How a nanobody meets a DUF4430 domain protein, swap by swap

The target is a DUF4430 domain-containing protein from the TACK group of archaea.

Target sequence: MDNRLIKILLVSFMIWSVASTTALAYYYSLYIDIDRKYIELENTVNEYQGTIDDLQNVVSNLRGTLSNINSSYQELLQNYSEALNKLSALLRGGYVNIVIDFGNGTRLFYKFLVVIDENNTVFDLLVATGLSLDYTEYPEFNDVFINCIGGVCGQQTGDRSGLYWLLYVNTEPSAYGAMQSKVYGGDLVEWRYEEVTW

Starting nanobody sequence, with residues numbered sequentially along the chain: QVQLQESGGGLVQAGDSLRLSCTTSGSISSFSYMGWFRQAPGEEREFGASITSGGSTNYADSVKGRFTISRDNAKNTVYLQMNSLKAEDTAVYYCAAYNMRGFNPRTRKKYWGQGTQVTVSS

Here is the predicted structure of the unmutated complex.
């Protein structure tokens, strides 16, 4: 074989060997970089998932606590009403507490003395507050629907929602308007400006 | 949709008694008030009697002592017992219902039945 041909073959083989090795090193470098970025992203996703789980547990615990507080509050209101009723029996009457809750943190408190042998209604006591009132009369039922208290009026806020004055007697919704809701010593009367849906 | 159906109207003699019934498509305990109105020919509809969900009654002066309103929650029915009928009681009698906690503005009106004719001959 020609000695010149052998040298050409050796140089060609060395060039090919260097090019192939360089290409492998380059692809290996890209693989390592991509793999590192994937691991970093996976760790970030796992960290966020752990944070989500922790926050979900906090929300669940807060919901349980809120439920317990609400139950205790309702029990306290009931016990307060019962205590006032017992006192009223001893005094042949007693005090009625009225709360006007505007739903924005503003509340007005009134306390009125009633006696057993008077037929006092929620409407009588609402008038006695001196607040401005607007109401719709139903003479055939001897009752009224309260539209406005203190210049704050019922209003529709959506197709099936609105803000209205709701009457509660001893924490229970009243089925009647203000003139047919009788009051006795120890009663708690609440007027709540609340959003309702239908 | 609330539906009210009256029954029991008819022709009677003066001094007779008649009982009207009003049956609702829903529970009558869901209404704060139910009652009876009447309309004589050429007259405006006038109040006759009402009853609350708690059983309290109210009567127009013209029918006090002669008419009695009552309710049967199990049958979803309100009754008007009319005694000592007079010719002036001749009218179409309408059942009405009202819910004080009905907050839909379009339905926060009195619900009316179709009416039943009561005719009292002398």
């Amino acid at each position: 074989m020609d000695n010149r041909l052998i040298k050409i073959l050796l140089v060609s083989f060395m060039i090919w060997s260097v090019a192939s090795t360089t290409a492998l090193a380059y692809y290996y470098s890209l693989y390592i970089d991509i793999d590192r970025k994937y691991i970093e992203l996976e760790n970030t996703v796992n960290e966020y998932q752990g944070t989500i789980d922790d926050l979900q547990n906090v929300v669940s615990n807060l919901r349980g606590t809120l439920s317990n507080i609400n139950s205790s509050y309702q029990e306290l209101l009931q016990n307060y009403s019962e205590a006032l009723n017992k006192l009223s029996a001893l005094l042949r009457g007693g005090y009625v507490n009225i709360v006007i809750d505007f739903g924005n943190g503003t509340r007005l408190f009134y306390k009125f003395l009633v006696v057993i042998d008077e037929n006092n209604t929620v409407f009588d006591l609402l008038v006695a507050t001196g607040l401005s009132l607007d109401y719709t009369e139903y003479p055939e039922f001897n009752d009224v629907f309260i539209n406005c208290i203190g210049g704050v009026c019922g209003q529709q806020t959506g197709d099936r929602s609105g803000l209205y004055w709701l009457l509660y007697v001893n924490t229970e919704p009243s089925a009647y308007g203000a003139m047919q809701s009788k009051v006795y010593g120890g009663d708690l009367v609440e007027w709540r400006y609340e959003e309702v849906t239908w | 949709q609330v539906q009210l159906q009256e029954s029991g109207g008819g022709l009677v003699q003066a001094g007779d008694s008649l009982r009207l019934s009003c049956t609702t498509s829903g529970s009558i305990s869901s209404f704060s008030y139910m009652g009876w109105f009447r309309q004589a020919p050429g007259e405006e509809r006038e109040f006759g009697a009402s009853i609350t969900s708690g059983g309290s009654t109210n009567y127009a002066d013209s029918v006090k002592g002669r008419f009695t309103i009552s309710r049967d929650n199990a049958k979803n029915t309100v009754y008007l017992q009319m005694n000592s009928l007079k010719a002036e009681d001749t009218a179409v009698y309408y059942c009405a219902a009202y819910n004080m906690r009905g907050f839909n503005p379009r339905t926060r009106k009195k619900y009316w039945g179709q009416g039943t004719q009561v005719t009292v001959s002398s």

Every structure and every binding effect described here is a computed estimate, and only experiments could confirm it.

Tyr33 sits in the binder's first CDR loop, where it packs against the target's Phe141, Asp143 and Gln180 and hydrogen-bonds to Asp143. Asn58, in the second CDR loop, uses its side chain to hydrogen-bond to the backbone of the target's Glu140. What happens in a mutant that combines Tyr33→Val/Asn58→Gly? Computed binding goes down, and the starting design remains the running best. The model gives no dependable placement for either new residue, so new contacts can't be read. Valine has no group for hydrogen bonding and glycine has no side chain, so lost polar contacts are a likely reason, but the pair can't show which swap matters more.

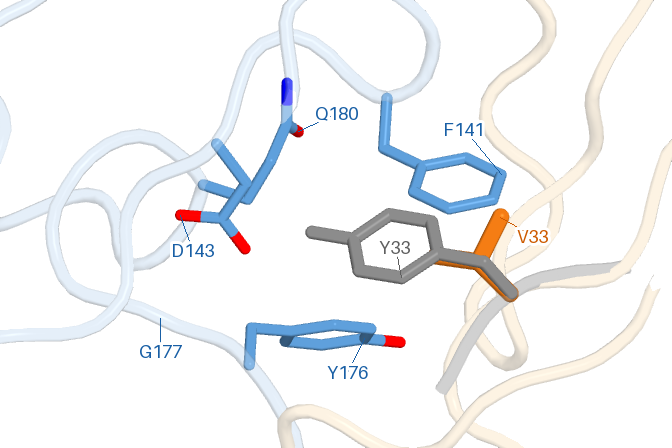
Close-up of Tyr33→Val, with the old side chain in gray, the new one in orange, and the target's Phe141, Asp143, Tyr176, Gly177 and Gln180 in blue. Only one of the repeated predictions is pictured each time, with dashes for its possible hydrogen bonds; the discussion ignores those that don't recur across predictions.

Now take position 33 alone. The same tyrosine, with its packing on Phe141, Asp143 and Gln180 and its hydrogen bond to Asp143, gives way to a long, positively charged side chain: Tyr33→Arg. Could a positive charge facing the target's negative Asp143 pay off? The calculation disfavors this mutant, and the running best is unchanged. Arginine's position is too uncertain to list its contacts. One plausible reading is that charge attraction doesn't make up for the lost aromatic ring.

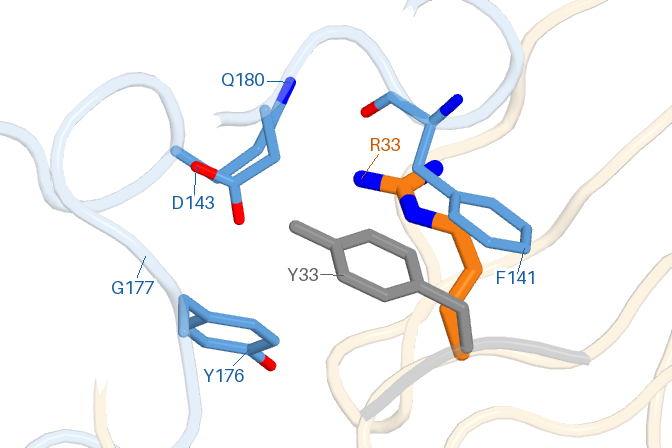
Close-up of Tyr33→Arg, with the target's Phe141, Asp143, Tyr176, Gly177 and Gln180.

Pro105 lies in the binder's long third CDR loop and packs against the target's Trp198. How much does the calculation care if it is trimmed in the swap Pro105→Ala? Hardly at all: computed binding stays about level, and proline is kept in the running best. Alanine still packs against Trp198. Both side chains are small and nonpolar, which probably explains why they are nearly interchangeable here.

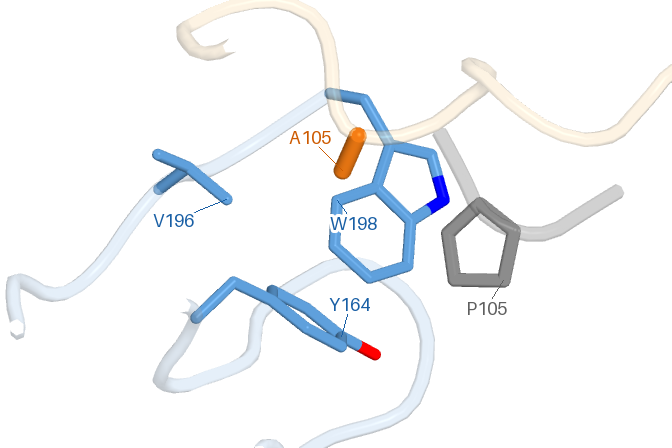
Close-up of Pro105→Ala, with the target's Tyr164, Val196 and Trp198.

Ser32, next to Tyr33 in the first CDR loop, is small, and its side chain hydrogen-bonds to the backbone of the target's Ala175. What does a much larger, charged residue do there, in the swap Ser32→Arg? Computed binding goes down, so serine stays. No trustworthy contacts can be assigned to the arginine. Its bulk is the likeliest problem at a spot that a small side chain fills in the running best.

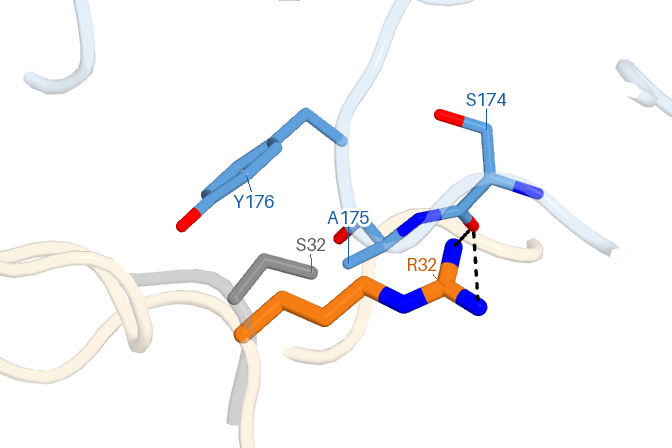
Close-up of Ser32→Arg, with the target's Ser174, Ala175 and Tyr176.

Back to Tyr33, which still packs on the target's Phe141, Asp143 and Gln180 and hydrogen-bonds to Asp143. Suppose the swap is Tyr33→Asp, putting a short acidic side chain near an acidic target residue. Is this favored? It is disfavored by the calculation, and the running best keeps its tyrosine. The modelled position of Asp33 is not reliable enough to describe. Two negative charges close together would be expected to repel, and the aromatic ring is gone as well.

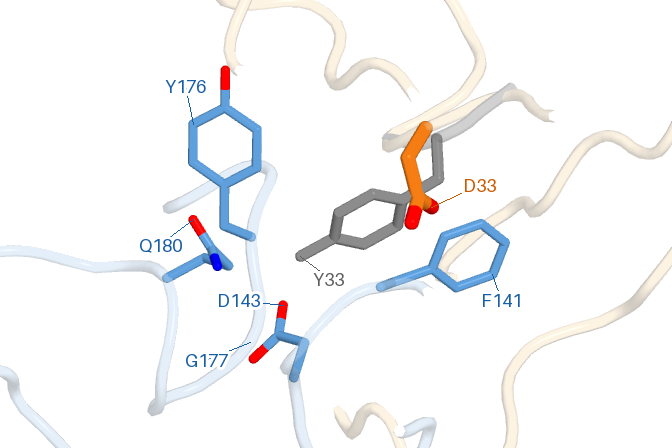
Close-up of Tyr33→Asp, with the target's Phe141, Asp143, Tyr176, Gly177 and Gln180.

What about enlarging Asn58, the second-loop residue whose side chain hydrogen-bonds to the backbone of the target's Glu140? The swap is Asn58→Tyr, which keeps some polarity but adds an aromatic ring. Computed binding goes down for this mutant, and asparagine is retained. The prediction doesn't settle where the tyrosine goes. Its greater size may be hard to fit where asparagine makes its hydrogen bond.

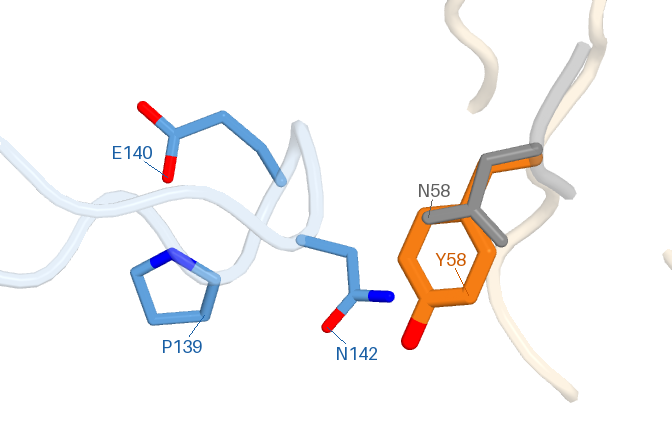
Close-up of Asn58→Tyr, with the target's Pro139, Glu140 and Asn142.

The next mutant pairs a first-loop swap with a third-loop one: Tyr33→Ile/Phe103→Leu. Tyr33 has the contacts already described with Phe141, Asp143 and Gln180, while Phe103 packs on the target's Phe145, Tyr164 and Leu166. Can two greasy but non-aromatic side chains stand in for two aromatic ones? The calculation says no: the pair is disfavored, and neither swap is carried forward. Neither new residue has a dependable placement. Both swaps remove an aromatic ring, and isoleucine also can't hydrogen-bond to Asp143, but the two effects can't be separated.

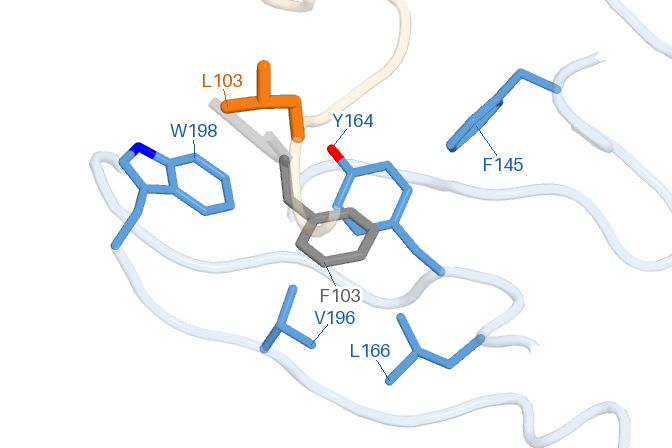
Close-up of Phe103→Leu, with the target's Phe145, Tyr164, Leu166, Val196 and Trp198.

If aspartate is one acidic option at position 33, glutamate is a longer one. In the swap Tyr33→Glu, the residue replaced again packs on the target's Phe141, Asp143 and Gln180 and hydrogen-bonds to Asp143. Does the extra length help? Computed binding goes down here too, and Tyr33 remains in the running best. No firm contacts can be read for Glu33. The likely reason is the same as for aspartate: a negative charge near Asp143, and no aromatic ring.

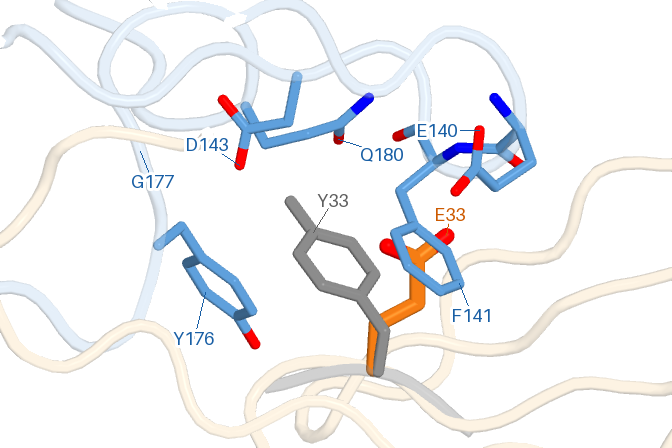
Close-up of Tyr33→Glu, with the target's Glu140, Phe141, Asp143, Tyr176, Gly177 and Gln180.

Thr52 sits in the binder's second CDR loop and packs on the target's Tyr176. The swap Thr52→Ser removes just one methyl group and keeps the hydroxyl. How much can so small a change do? A great deal, by this estimate: computed binding goes up sharply, and Ser52 joins the running best. Yet the contacts don't explain it. Ser52 makes only slight contact with Tyr176, and elsewhere Tyr33 loses its packing on Gln180 and Phe103 its packing on Phe145. The size of the gain is best treated as an unexplained prediction.

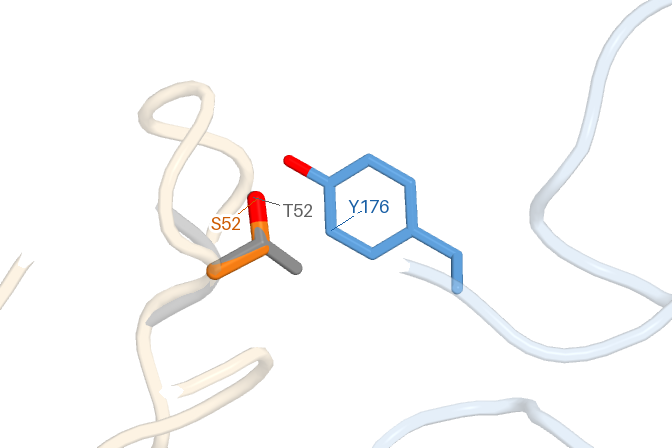
Close-up of Thr52→Ser, with the target's Tyr176.

With Ser52 in place, Ser32 still hydrogen-bonds to the backbone of the target's Ala175 and now also packs on Tyr176. Gly54, in the second CDR loop, hydrogen-bonds to Tyr176 through its own backbone. What does the double mutant Ser32→Val/Gly54→Ser do? Computed binding falls steeply, and both original residues stay. Val32 packs on Ala175 and Tyr176 but has no hydrogen bond, while Ser54 keeps the backbone bond to Tyr176. The missing polar contact at position 32 may contribute, though the pair doesn't prove it.

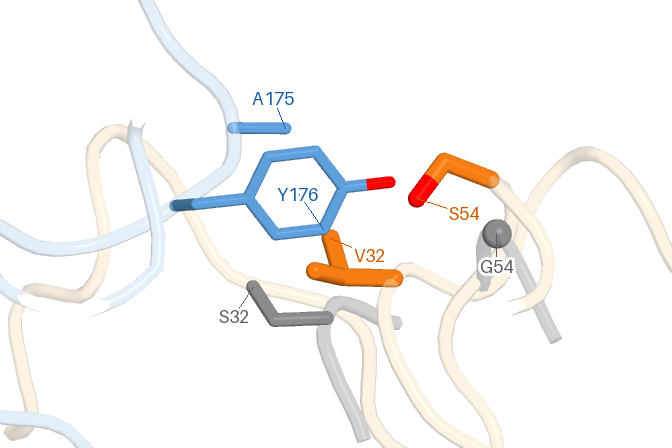
Close-up of Ser32→Val/Gly54→Ser, with the target's Ala175 and Tyr176.

Ser50, at the second CDR loop, hydrogen-bonds through its side chain to the backbone of the target's Glu140 and packs on Phe141. Arg108, in the third loop, packs on Phe145. Would the calculation accept Ser50→Ile/Arg108→Glu? It strongly disfavors this mutant, so the running best is unchanged. Neither new side chain is placed with any certainty. Isoleucine can't replace serine's hydrogen bond, and glutamate reverses the charge at 108; either change, or both, could be responsible.

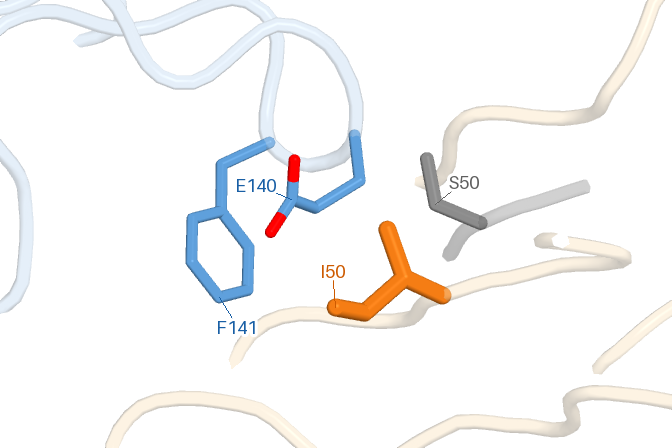
Close-up of Ser50→Ile, with the target's Glu140 and Phe141.

Two third-loop residues change together in Arg101→Ile/Phe103→Tyr. In the running best, Arg101 packs on the target's Ala175, and Phe103 on Leu166 and Val196. Does a greasier 101 beside a more polar aromatic 103 improve matters? Computed binding goes down, and neither swap is kept. Ile101 packs on Ser174 and Ala175, but Tyr103 has only faint contact with Leu166 and Val196. That weaker contact at 103 fits the result, though the effect of losing arginine can't be ruled out.

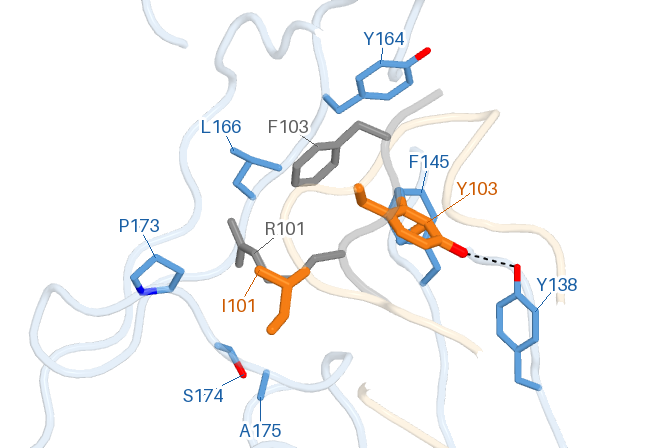
Close-up of Arg101→Ile/Phe103→Tyr, with the target's Tyr138, Phe145, Tyr164, Leu166, Pro173, Ser174 and Ala175.

Position 103 can also be tested by itself. Phe103 packs on the target's Leu166 and Val196, and the swap Phe103→His brings in a smaller ring that is also polar. Does that suit a largely greasy patch? Computed binding goes up, and His103 enters the running best beside Ser52. Histidine packs on Phe145, Ile146, Leu166, Leu167 and Trp191, and its side chain hydrogen-bonds to the backbone of Ile146 and Trp165. Gly102 gains backbone-to-backbone bonds with Leu167 and Ser174, while Asn104 loses its packing on Trp198 and Lys110 its packing on Glu140. A ring that can both pack and hydrogen-bond is a likely reason for the gain.

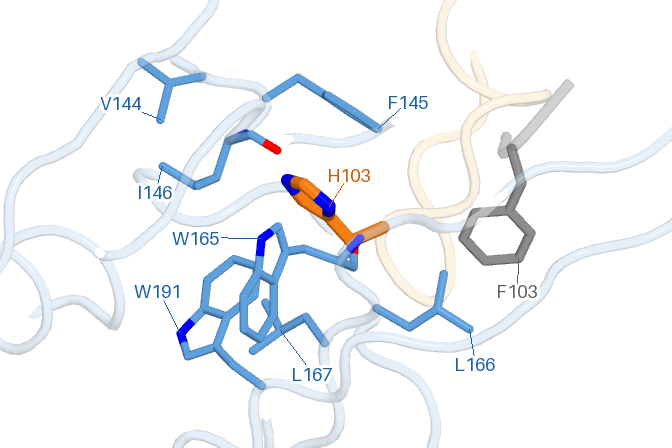
Close-up of Phe103→His, with the target's Val144, Phe145, Ile146, Trp165, Leu166, Leu167 and Trp191.

Further along the third loop, Thr107 has no lasting contact with the target, and Arg108 packs on Phe145. How does the calculation rate Thr107→Val/Arg108→Met? This mutant is favored, and both swaps are carried forward. Val107 still has no lasting target contact, and Met108 packs on Phe145 as arginine did. Nearby, Asn104 and Arg106 gain packing on the target's Val196. Uncharged methionine may suit aromatic Phe145 better than charged arginine, but the two swaps are never tested apart.

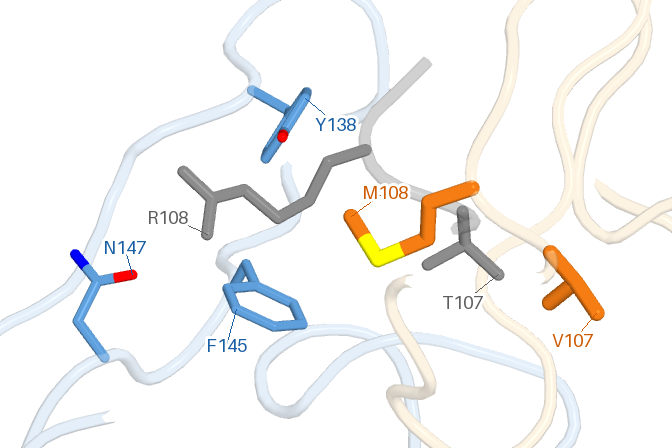
Close-up of Thr107→Val/Arg108→Met, with the target's Tyr138, Phe145 and Asn147.

The running best has changed since arginine was tried at position 32. Ser32 now packs on the target's Tyr176 as well as hydrogen-bonding to the backbone of Ala175. Does Ser32→Arg fare differently in this new setting? It is strongly disfavored, a larger drop than in the starting design, and serine stays. Again the arginine has no dependable placement. The bulk and charge of arginine remain the simplest explanation.

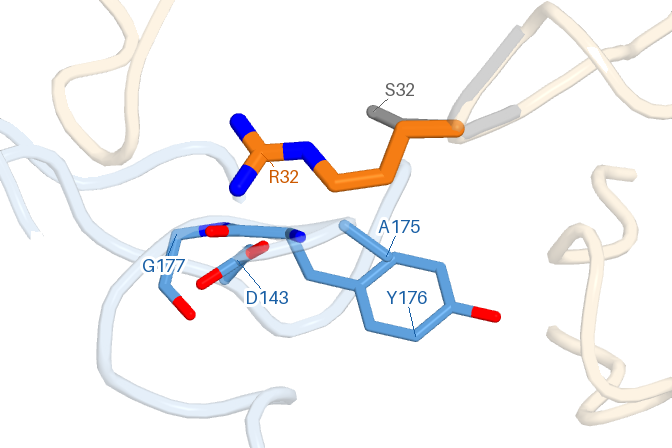
Close-up of Ser32→Arg, with the target's Asp143, Ala175, Tyr176 and Gly177.

Met100, in the third loop, packs on the target's Tyr138, Asp143, Phe145, Tyr176 and Gly177. Ser32 keeps its hydrogen bond to Ala175's backbone and its packing on Tyr176. What if the greasy and polar roles are exchanged, in Ser32→Ile/Met100→Ser? Computed binding drops sharply, and neither swap is kept. Ile32 packs on Phe145 and Ala175, but Ser100 holds no lasting contact. The whole pose shifts: Asn104 gains packing on Tyr164, while Tyr33 loses Tyr176 and Tyr98 loses both its packing and its hydrogen bond with Tyr138. Serine is probably too small to replace methionine's broad packing, though the share due to position 32 is unknown.

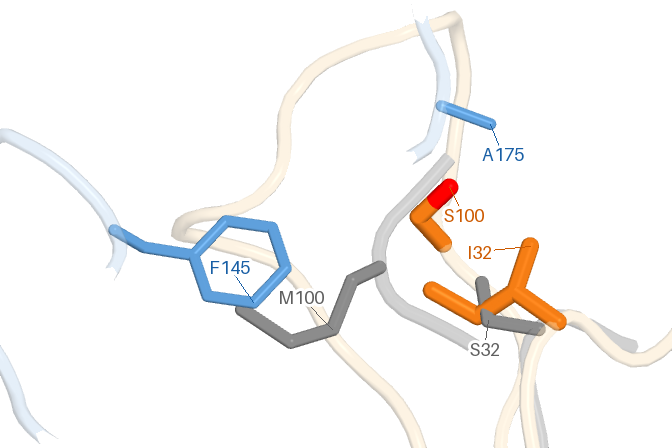
Close-up of Ser32→Ile/Met100→Ser, with the target's Phe145 and Ala175.

Arg101 has only light contact with the target's Pro173, Ser174 and Ala175, while Ser32 hydrogen-bonds to the backbone of Ala175 and packs on Tyr176. Is there something to gain from Ser32→Val/Arg101→Phe, which makes both positions greasier? The calculation strongly disfavors it, and the running best stands. Neither new residue can be placed reliably. Valine's inability to hydrogen-bond is one possible cause, but phenylalanine's part can't be separated from it.

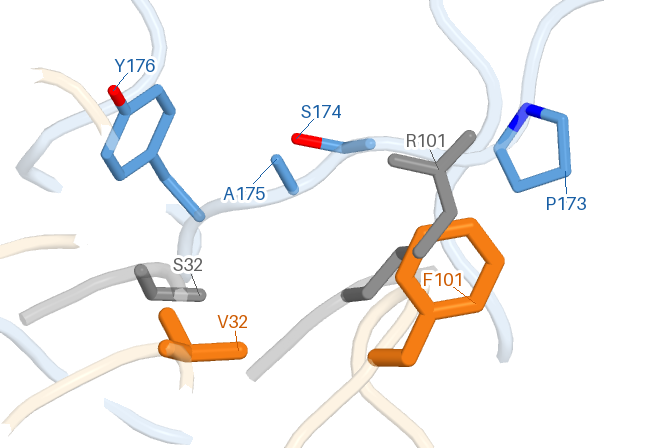
Close-up of Ser32→Val/Arg101→Phe, with the target's Pro173, Ser174, Ala175 and Tyr176.

Lys110, near the end of the third loop, forms a salt bridge with the target's Glu140. The swap Lys110→Glu reverses its charge. How costly is that? Computed binding is about the same, and lysine is kept. Glu110 has no lasting target contact, and Gly102's backbone also loses a hydrogen bond to Ser174. Like charges explain the missing salt bridge, but the contacts don't show why its loss costs so little.

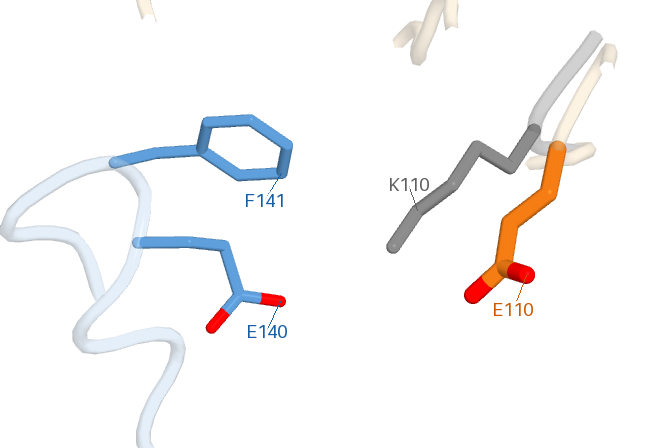
Close-up of Lys110→Glu, with the target's Glu140 and Phe141.

Which design comes out on top overall? It is the one carrying Thr52→Ser, Phe103→His, Thr107→Val and Arg108→Met, and its computed binding is far above that of the starting design.

Final nanobody sequence: QVQLQESGGGLVQAGDSLRLSCTTSGSISSFSYMGWFRQAPGEEREFGASISSGGSTNYADSVKGRFTISRDNAKNTVYLQMNSLKAEDTAVYYCAAYNMRGHNPRVMKKYWGQGTQVTVSS

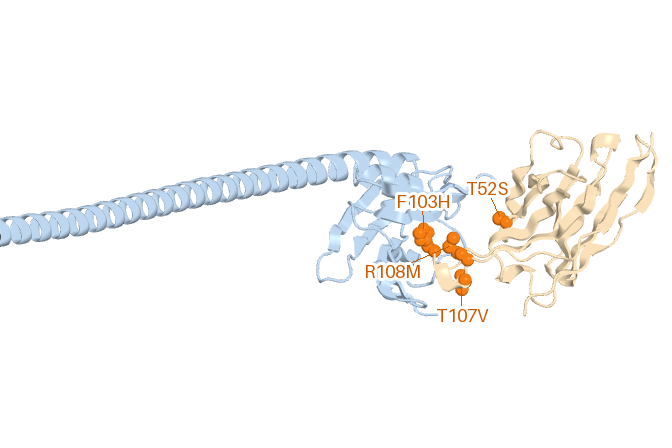
The whole final complex, with the target in pale blue, the binder in pale orange, and the side chains that differ from the start as orange spheres.

What, then, does this target want from a binder? The predictions favor a tyrosine at 33, where its ring packs on Phe141 and it hydrogen-bonds to Asp143. Arginine, aspartate and glutamate are each disfavored there alone, as are valine and isoleucine in pairs. Position 32 favors small, polar serine: arginine fails twice alone, and valine and isoleucine appear only in disfavored pairs. Asparagine at 58 and serine at 50 both reach the backbone of Glu140. Tyrosine at 58 is disfavored alone, while the evidence against glycine at 58 and isoleucine at 50 comes from pairs.

In the third loop, position 103 favors histidine, an aromatic ring that also hydrogen-bonds. Leucine and tyrosine there are disfavored only in combination with other swaps. Methionine at 100 packs widely, and a small polar replacement looks risky, though it too was tested in a pair. An uncharged, greasy residue at 108 appears to suit Phe145, with the credit shared with valine at 107, and an acidic one is best avoided on similarly shared evidence. Serine at 52 is strongly favored over threonine for reasons the contacts don't reveal. Positions 105 and 110 tolerate the changes tried, while 54 and 101 remain unresolved because their swaps never stand alone.